Design review of an antibody Fv against a putative Pseudomonas quinol monooxygenase

The starting design was an antibody Fv modelled against a mostly helical surface of a putative quinol monooxygenase from Pseudomonas. Every structure and outcome here was computed, and none was measured in an assay.

Target sequence: MSTTELENTQVHIIATLKAIAGEESRLAEMLSVLVSASRAEPGCIHYVLHVDTEHSGTFVIYEAWSSQAALDEHTTTAHFLSFVSAAESLCSEPTHLQTLKLIR

Starting design: VH: QVQLLESGGGLVQPGRSLRLSCAASGFTFSDYSMHWVRQPPGKGLEWVSGSLPGDGAAVYADSVKGRFTISRDSAKNSLHLQMNSLRVEDTALYYCAKGSLYRGRGGELVLAFDIWGQGTMVTVSS VL: AIRMTQSPSSLSASVGDRVTITCRASQSIESELNWYQQKPGKAPNLLIYAASDLHSGVPSRFSGSGSGTDFTLTISSLQPEDFATYYCQQDYMFPLTFGGGTKVEIK

Structure prediction before any mutation:
């Protein structure tokens, strides 16, 4: 299987999360530990947390997973489910997801 | 004044159990990850287990998976480590540590242990 | 798990010497590396976070550098109170792991 074929089976995601006013630090803490736990998953290729420099309560995660099955496994983990439960009280809107394909 | 105070250590035979406790004060307990880090006599530090913020989802070192259970008691602001099937190699001073986020000058966030207790000694010996 | 290898395991130096301790990760951890100082009989203290940033109250003679897999802690002019063991630690992924430690002895 060529490098290009492997990359075409990968799932690439930008996830954007917006904190409720006053919950920014708590959301950052939850996201940081989610990152360290997610990186330990066998199918995780990249999991990188960013904060928007102009909107300090807006966080962005770039994710790359080896396959859709790997992403599906991620959504069943204790660390993911714990985060989802907590996010209901920390985020002002649902997580925005963008699915991406590598082109260069 | 932020403090962590461990208790529950002692001398036990291999195969037995111990339960460690860590009393926390001076910070909002549920906002931070809480961890156990151990140090065998004369040796280095080894991370054992962590309780993540929120509902306290647990992570473990491979050497203790299936034998140790980390938990929190939110009403008492205490962290616990149930240690079953103890082995001689589990002999160590066990620290409770608070995980906190730090922002590097490049904007990156890192988790570091900013507050440590003084430890409770566990000796596993025949 | 990410293995963290420190060198040297111990060293002796005189007051005023420049001391360098290295830490190598078994895979890239970007800049997600912390340094701790542990004095005999005491709990560790955070010294440096994010490879190069000094924790509050840490003297400026301490500095950290590196990214990826290779990291360095430097004490520019060793003081008597710097007698301690130093540990690196990665927080890039669980399980969190420490280096084996470097014991610094003052001559």
């Amino acid at each position: 299987m060529s490098t290009t074929e492997l990359e075409n089976t990968q799932v690439h995601i930008i996830a954007t999360l917006k904190a409720i006013a006053g919950e920014e630090s708590r959301l950052a803490e939850m996201l940081s530990v989610l990152v360290s736990a997610s990186r330990a998953e066998p199918g995780c290729i990249h999991y990188v947390l960013h904060v928007d420099t102009e909107h300090s309560g807006t966080f962005v995660i770039y994710e790359a997973w080896s396959s859709q099955a790997a992403l599906d496994e991620h959504t069943t983990t204790a660390h993911f489910l714990s985060f989802v439960s907590a996010a209901e009280s920390l985020c002002s809107e649902p997580t925005h997801l963008q699915t991406l394909k590598l082109i260069r | 004044q932020v403090q962590l105070l461990e208790s529950g250590g002692g001398l036990v035979q291999p195969g037995r159990s111990l339960r460690l406790s860590c009393a926390a004060s001076g910070f909002t307990f549920s906002d931070y990850s809480m961890h156990w880090v151990r140090q065998p006599p004369g040796k280095g530090l080894e991370w054992v287990s962590g309780s993540l913020p929120g509902d306290g989802a647990a992570v473990y070192a491979d050497s203790v998976k299936g034998r140790f259970t980390i938990s929190r008691d939110s009403a008492k602001n205490s962290l616990h480590l149930q240690m079953n099937s103890l082995r001689v190699e589990d002999t160590a001073l066990y620290y409770c540590a608070k995980g906190s986020l730090y922002r590097g000058r490049g904007g990156e966030l890192v988790l570091a242990f900013d507050i440590w207790g003084q430890g409770t000694m566990v000796t596993v010996s025949s | 798990a990410i293995r963290m290898t420190q060198s040297p395991s111990s060293l002796s130096a005189s007051v005023g010497d420049r001391v360098t301790i290295t830490c190598r990760a078994s895979q890239s951890i970007e800049s997600e590396l912390n340094w701790y100082q542990q004095k005999p009989g005491k709990a560790p203290n955070l010294l440096i976070y994010a490879a190069s940033d000094l924790h509050s109250g840490v003297p400026s003679r301490f500095s950290g550098s590196g990214s990826g897999t290779d990291f360095t802690l430097t004490i520019s002019s060793l003081q008597p109170e710097d007698f301690a063991t130093y540990y690196c630690q990665q927080d890039y992924m669980f399980p969190l792991t420490f280096g084996g430690g470097t014991k610094v002895e003052i001559k």

Residues are numbered sequentially along each chain, with no antibody scheme applied. Heavy-chain D31 formed a salt bridge with target R26, and heavy-chain L101 lay against target A28, E29 and S32. In CDR-H2, heavy-chain L52 and P53 covered target V33, P53 also met target M30, and heavy-chain D55 and A57 reached target S82 and A78. Light-chain E32 paired with target R39, while light-chain residues 91 to 94 ran along target S36, A37 and R39.

1. Heavy-chain R103->V, in CDR-H3, gave a much poorer predicted binder. The arginine had only grazed target V51, yet with valine the Fv found no reliable placement. So faint a contact did not explain the loss, and the starting design remained the best design so far.

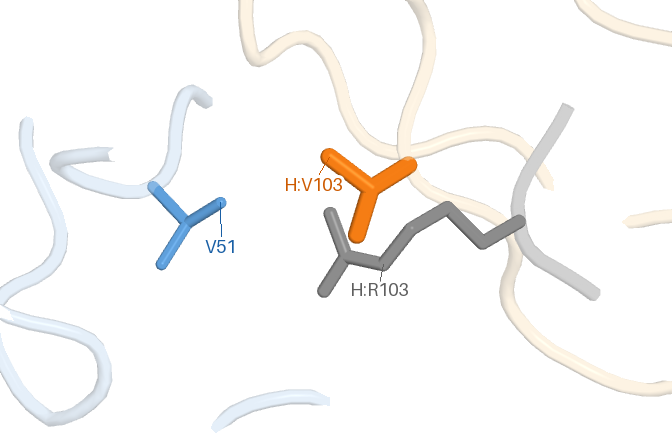
Heavy-chain R103->V near target V51, with the old side chain gray, the new one orange and target residues blue. Here and below, any dashes link polar atoms that lie close in one sampled model; the text goes by what most predictions agree on, which may be fewer bonds.

2. Heavy-chain P53->R, in CDR-H2, was disfavored by the calculation. Proline had rested on target M30 and V33. Arginine kept M30, formed a salt bridge with target E29 and hydrogen-bonded to the backbone of target R26, but it left V33 and brought its positive charge close to that of R26. Heavy-chain D55 also lost target S82. Repulsion and lost contacts probably outweighed the new bonds.

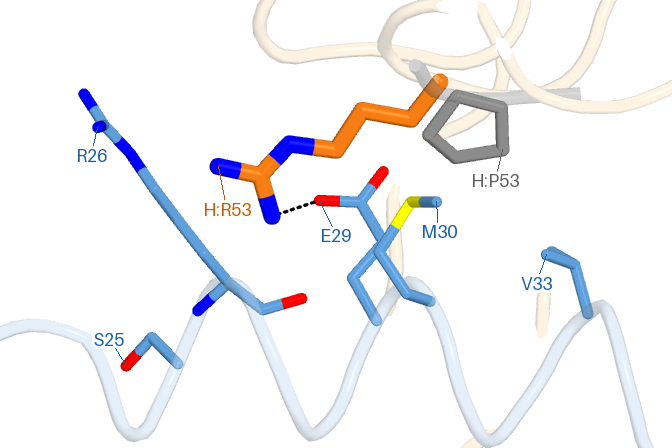
Heavy-chain P53->R with target S25, R26, E29, M30 and V33.

3. With heavy-chain S33->E, in CDR-H1, predicted affinity was far lower. Serine had lightly touched target E29 and V33, whereas the glutamate candidate could not be placed with confidence. A larger, negative side chain may have been ill suited to a spot between another carboxylate and a nonpolar valine.

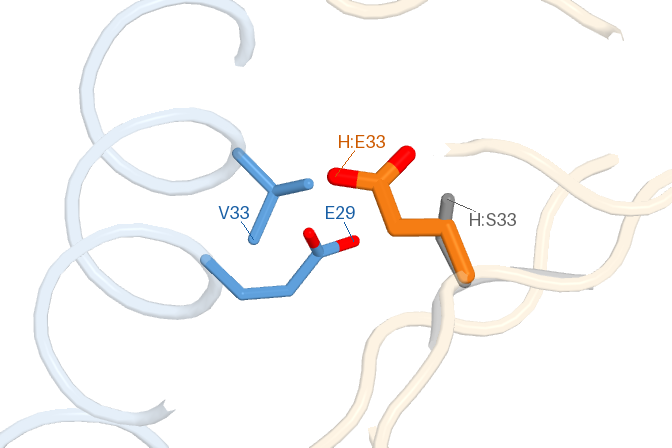
Heavy-chain S33->E, overlaid on the earlier design's pose, with target E29 and V33.

4. Light-chain F94->S, in CDR-L3, was predicted to diminish binding. The backbone hydrogen bond to target S36 survived, but the ring's packing against target S36 and A37 disappeared. Heavy-chain P53, D55 and L101 each lost some packing too. New contacts from heavy-chain L109 to target L49 and from light-chain M93 to target A40 apparently did not compensate.

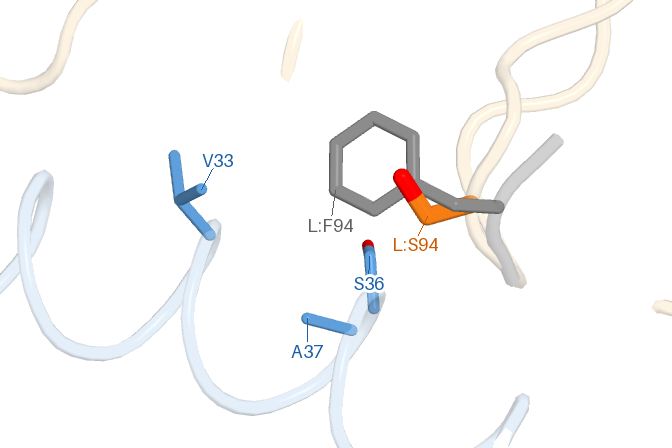
Light-chain F94->S with target V33, S36 and A37.

5. Heavy-chain D55->T, in CDR-H2, left computed binding about level. Threonine lay against target S82 and hydrogen-bonded to it, as aspartate had. A neutral polar group seemed sufficient for this serine partner, but with no gain the aspartate stayed.

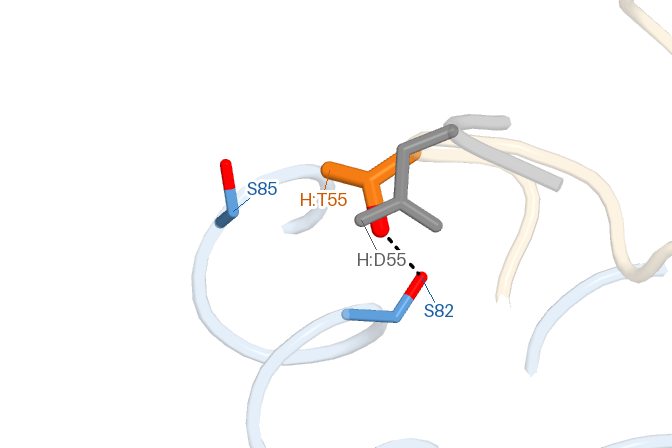
Heavy-chain D55->T with target S82 and S85.

6. After heavy-chain D31->P, in CDR-H1, predicted affinity was essentially unchanged. The salt bridge to target R26 gave way to proline packing against the same arginine. Either the ion pair contributed little or the packing made up for it. The replacement was not kept.

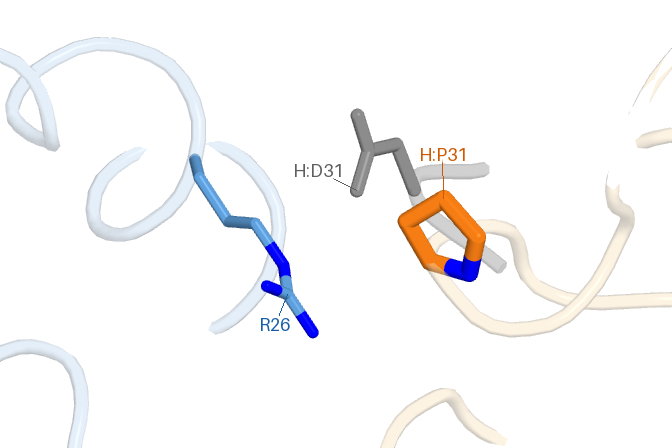
Heavy-chain D31->P beside target R26.

7. Computed binding went down sharply with heavy-chain L101->R, in CDR-H3. Leucine had fitted against target A28, E29 and S32, and arginine left no dependable model of the complex. Although E29 offered an opposite charge, this stretch of helix seemed to need compact nonpolar contact more.

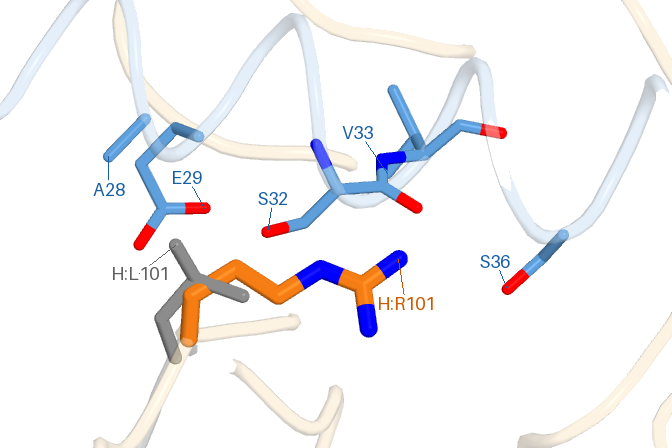
Heavy-chain L101->R with target A28, E29, S32, V33 and S36.

8. Heavy-chain L52->Y, in CDR-H2, was neither favored nor disfavored by the calculation. Tyrosine took over the leucine's contact with target V33, while heavy-chain P53 came away from target M30 and V33 and heavy-chain D55 lost its hydrogen bond to target S82. The larger ring appeared to be tolerated through some rearrangement, and leucine was retained.

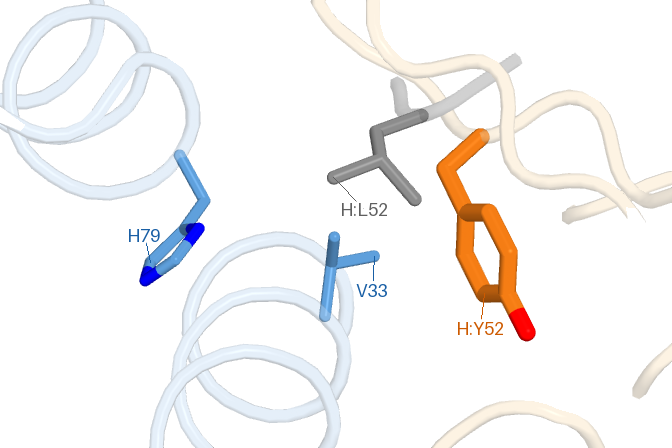
Heavy-chain L52->Y with target V33 and H79.

9. Heavy-chain R103->Y, in CDR-H3, made a poorer predicted binder. A glancing contact with target V51 was exchanged for equally light ones with target A28 and F59. The loss was smaller than with valine. Arginine's charge or reach may have mattered, but the contacts did not show how.

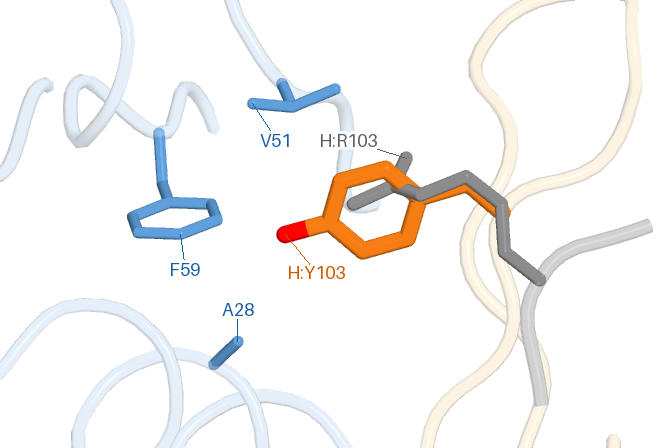
Heavy-chain R103->Y with target A28, V51 and F59.

10. Light-chain F94->K, in CDR-L3, was strongly disfavored by the calculation. Phenylalanine had covered target S36 and A37, and with lysine no convincing binding arrangement emerged. Like serine, lysine removed the aromatic surface, and putting a charge against these small, neutral residues may have added to the cost.

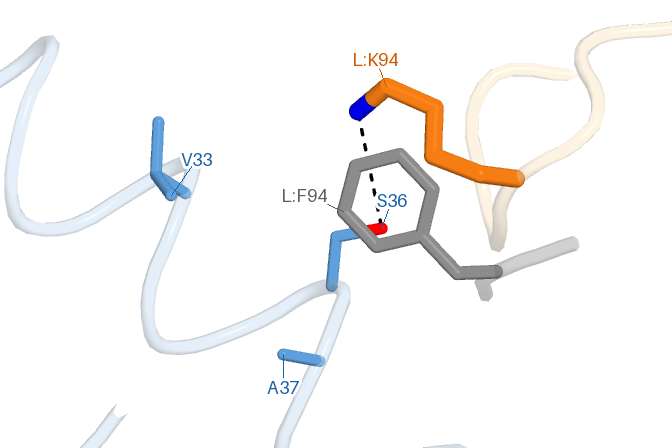
Light-chain F94->K with target V33, S36 and A37.

11. Heavy-chain L101->K, in CDR-H3, was predicted to diminish binding greatly. Where leucine had met target A28, E29 and S32, lysine gave no trustworthy placement. The matching result with arginine suggested that long, positive side chains could not stand in for the leucine's packing.

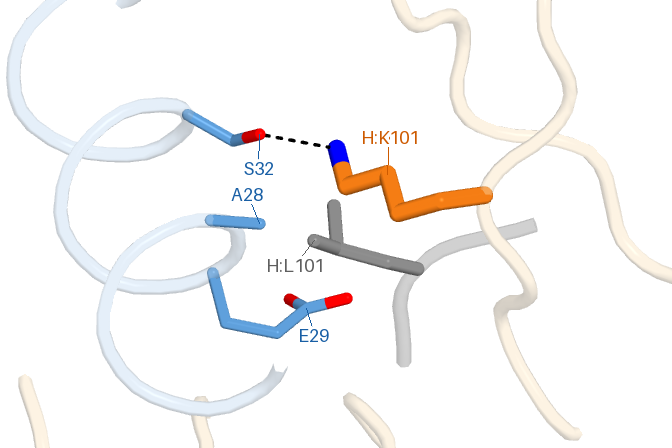
Heavy-chain L101->K with target A28, E29 and S32.

12. Light-chain L96->F, in CDR-L3, gave a much better predicted binder. Leucine had made no lasting contact with the target, whereas phenylalanine reached target S36. Heavy-chain L111 also settled against target S32 and V33, while heavy-chain L101 released S32. The larger ring plausibly filled spare room and helped seat CDR-H3 on the helix. This candidate became the best design so far, and light-chain F96 was carried forward.

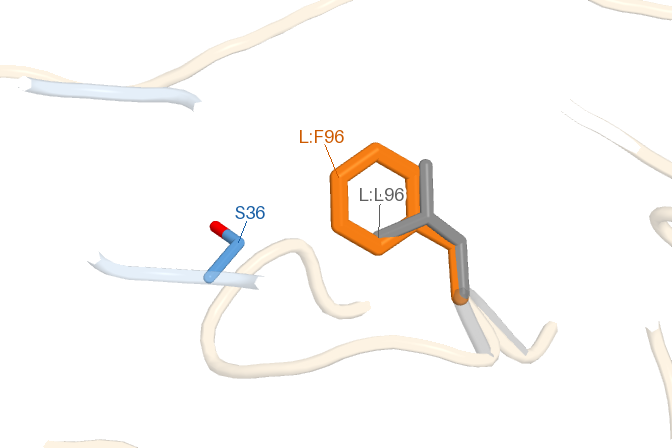
Light-chain L96->F beside target S36.

13. With heavy-chain Y32->H, in CDR-H1, computed binding held roughly steady against the new best design so far. Both rings only brushed target E29, which suggested that little depended on the choice between them. Tyrosine stayed.

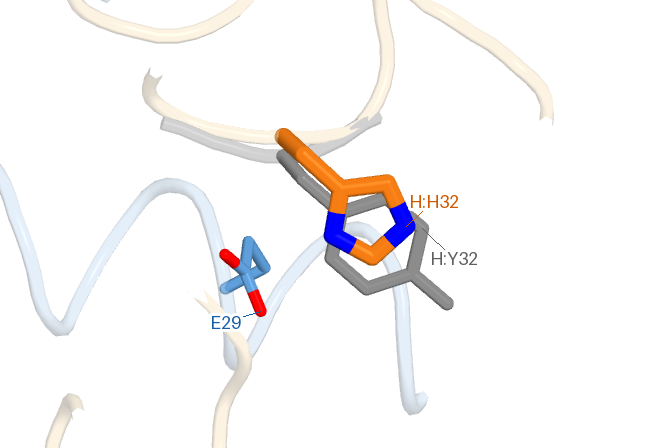
Heavy-chain Y32->H near target E29.

14. Light-chain D53->T, in CDR-L2, made no appreciable difference to predicted affinity. Neither residue kept up any contact with the target, so removing the charge probably had little to act on. The replacement was set aside.

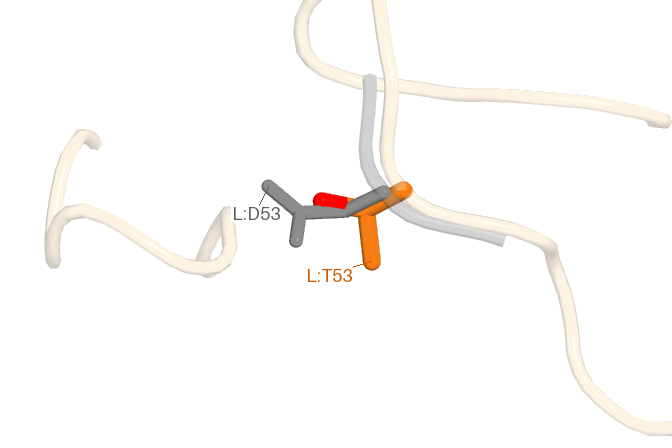
Light-chain D53->T, with no target residue near enough to be drawn.

15. Heavy-chain G54->N, in CDR-H2, produced a comparable predicted binder. Asparagine lay against target M30, which glycine had only skimmed, and heavy-chain A57 picked up target H79. However, heavy-chain L52 lost its own contact with H79, and heavy-chain D55 lost both its hydrogen bond and its packing with target S82. The exchanges seemed to cancel, and glycine was retained.

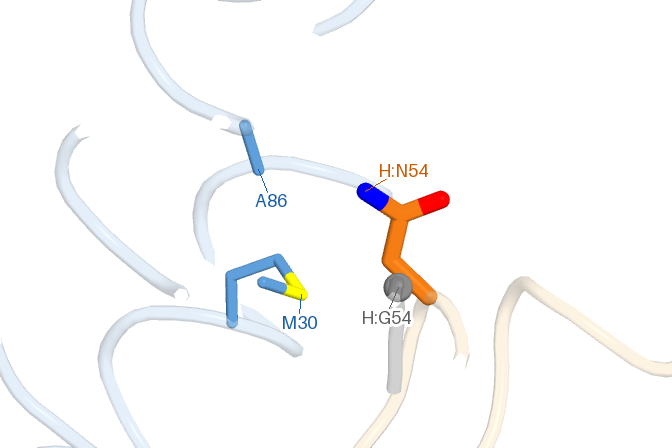
Heavy-chain G54->N with target M30 and A86.

16. Heavy-chain G99->L, in CDR-H3, was predicted to boost binding. Glycine and leucine alike made only marginal contact with target E29, so direct contacts did not account for the gain. Leucine may have restricted the loop's flexibility or improved packing within the Fv. The replacement was kept.

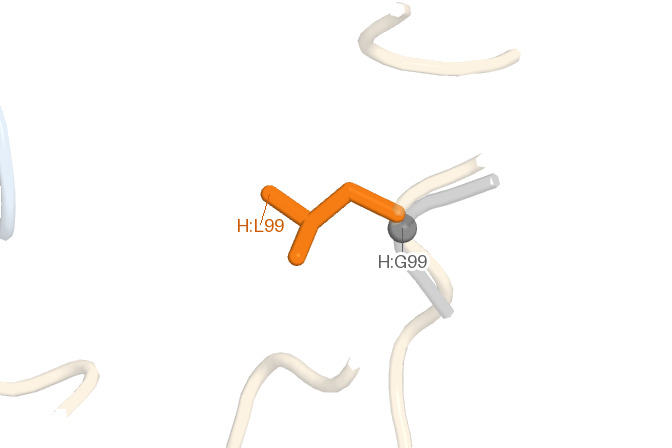
Heavy-chain G99->L, with no target residue near enough to be drawn.

The best design overall carried light-chain L96->F and heavy-chain G99->L. It was a much better predicted binder than the starting design, and its interface was modelled with confidence.

Final design: VH: QVQLLESGGGLVQPGRSLRLSCAASGFTFSDYSMHWVRQPPGKGLEWVSGSLPGDGAAVYADSVKGRFTISRDSAKNSLHLQMNSLRVEDTALYYCAKLSLYRGRGGELVLAFDIWGQGTMVTVSS VL: AIRMTQSPSSLSASVGDRVTITCRASQSIESELNWYQQKPGKAPNLLIYAASDLHSGVPSRFSGSGSGTDFTLTISSLQPEDFATYYCQQDYMFPFTFGGGTKVEIK

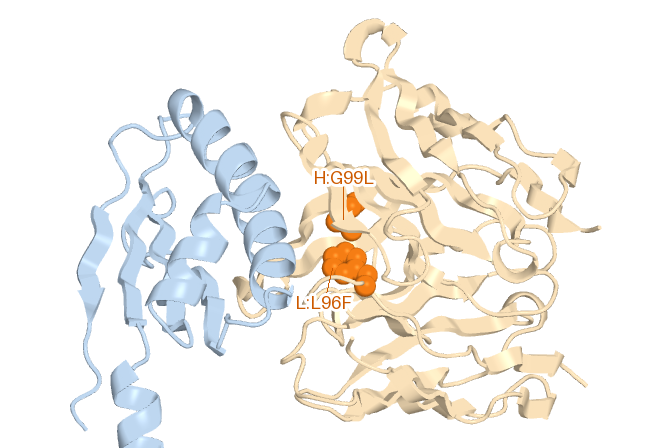
The whole final complex, with the target pale blue, the binder pale orange and the side chains that differ from the start as orange spheres.

The predictions favored close, largely nonpolar coverage of the target helix from A28 to R39. That meant phenylalanine at light-chain 94 and 96 around target S36 and A37, leucine at heavy-chain 101 against target A28 and E29, and proline at heavy-chain 53 over target M30 and V33. Leucine or tyrosine served at heavy-chain 52. Leucine at heavy-chain 99 and arginine at heavy-chain 103 were also preferred, for reasons the contacts left unclear.

Heavy-chain L111 on target S32 and V33, the salt bridge from light-chain E32 to target R39, and the contacts of light-chain 91 to 93 also supported the final model, though these positions were never varied. The acidic residues facing target R26 and S82 were negotiable, since heavy-chain 31 accepted proline and heavy-chain 55 accepted threonine.

The predictions argued against shrinking light-chain 94 to serine and against adding charge within the packed region: lysine at light-chain 94, lysine or arginine at heavy-chain 101, arginine at heavy-chain 53 and glutamate at heavy-chain 33. In particular, they did not favor giving up nonpolar packing to put a positive side chain near target E29.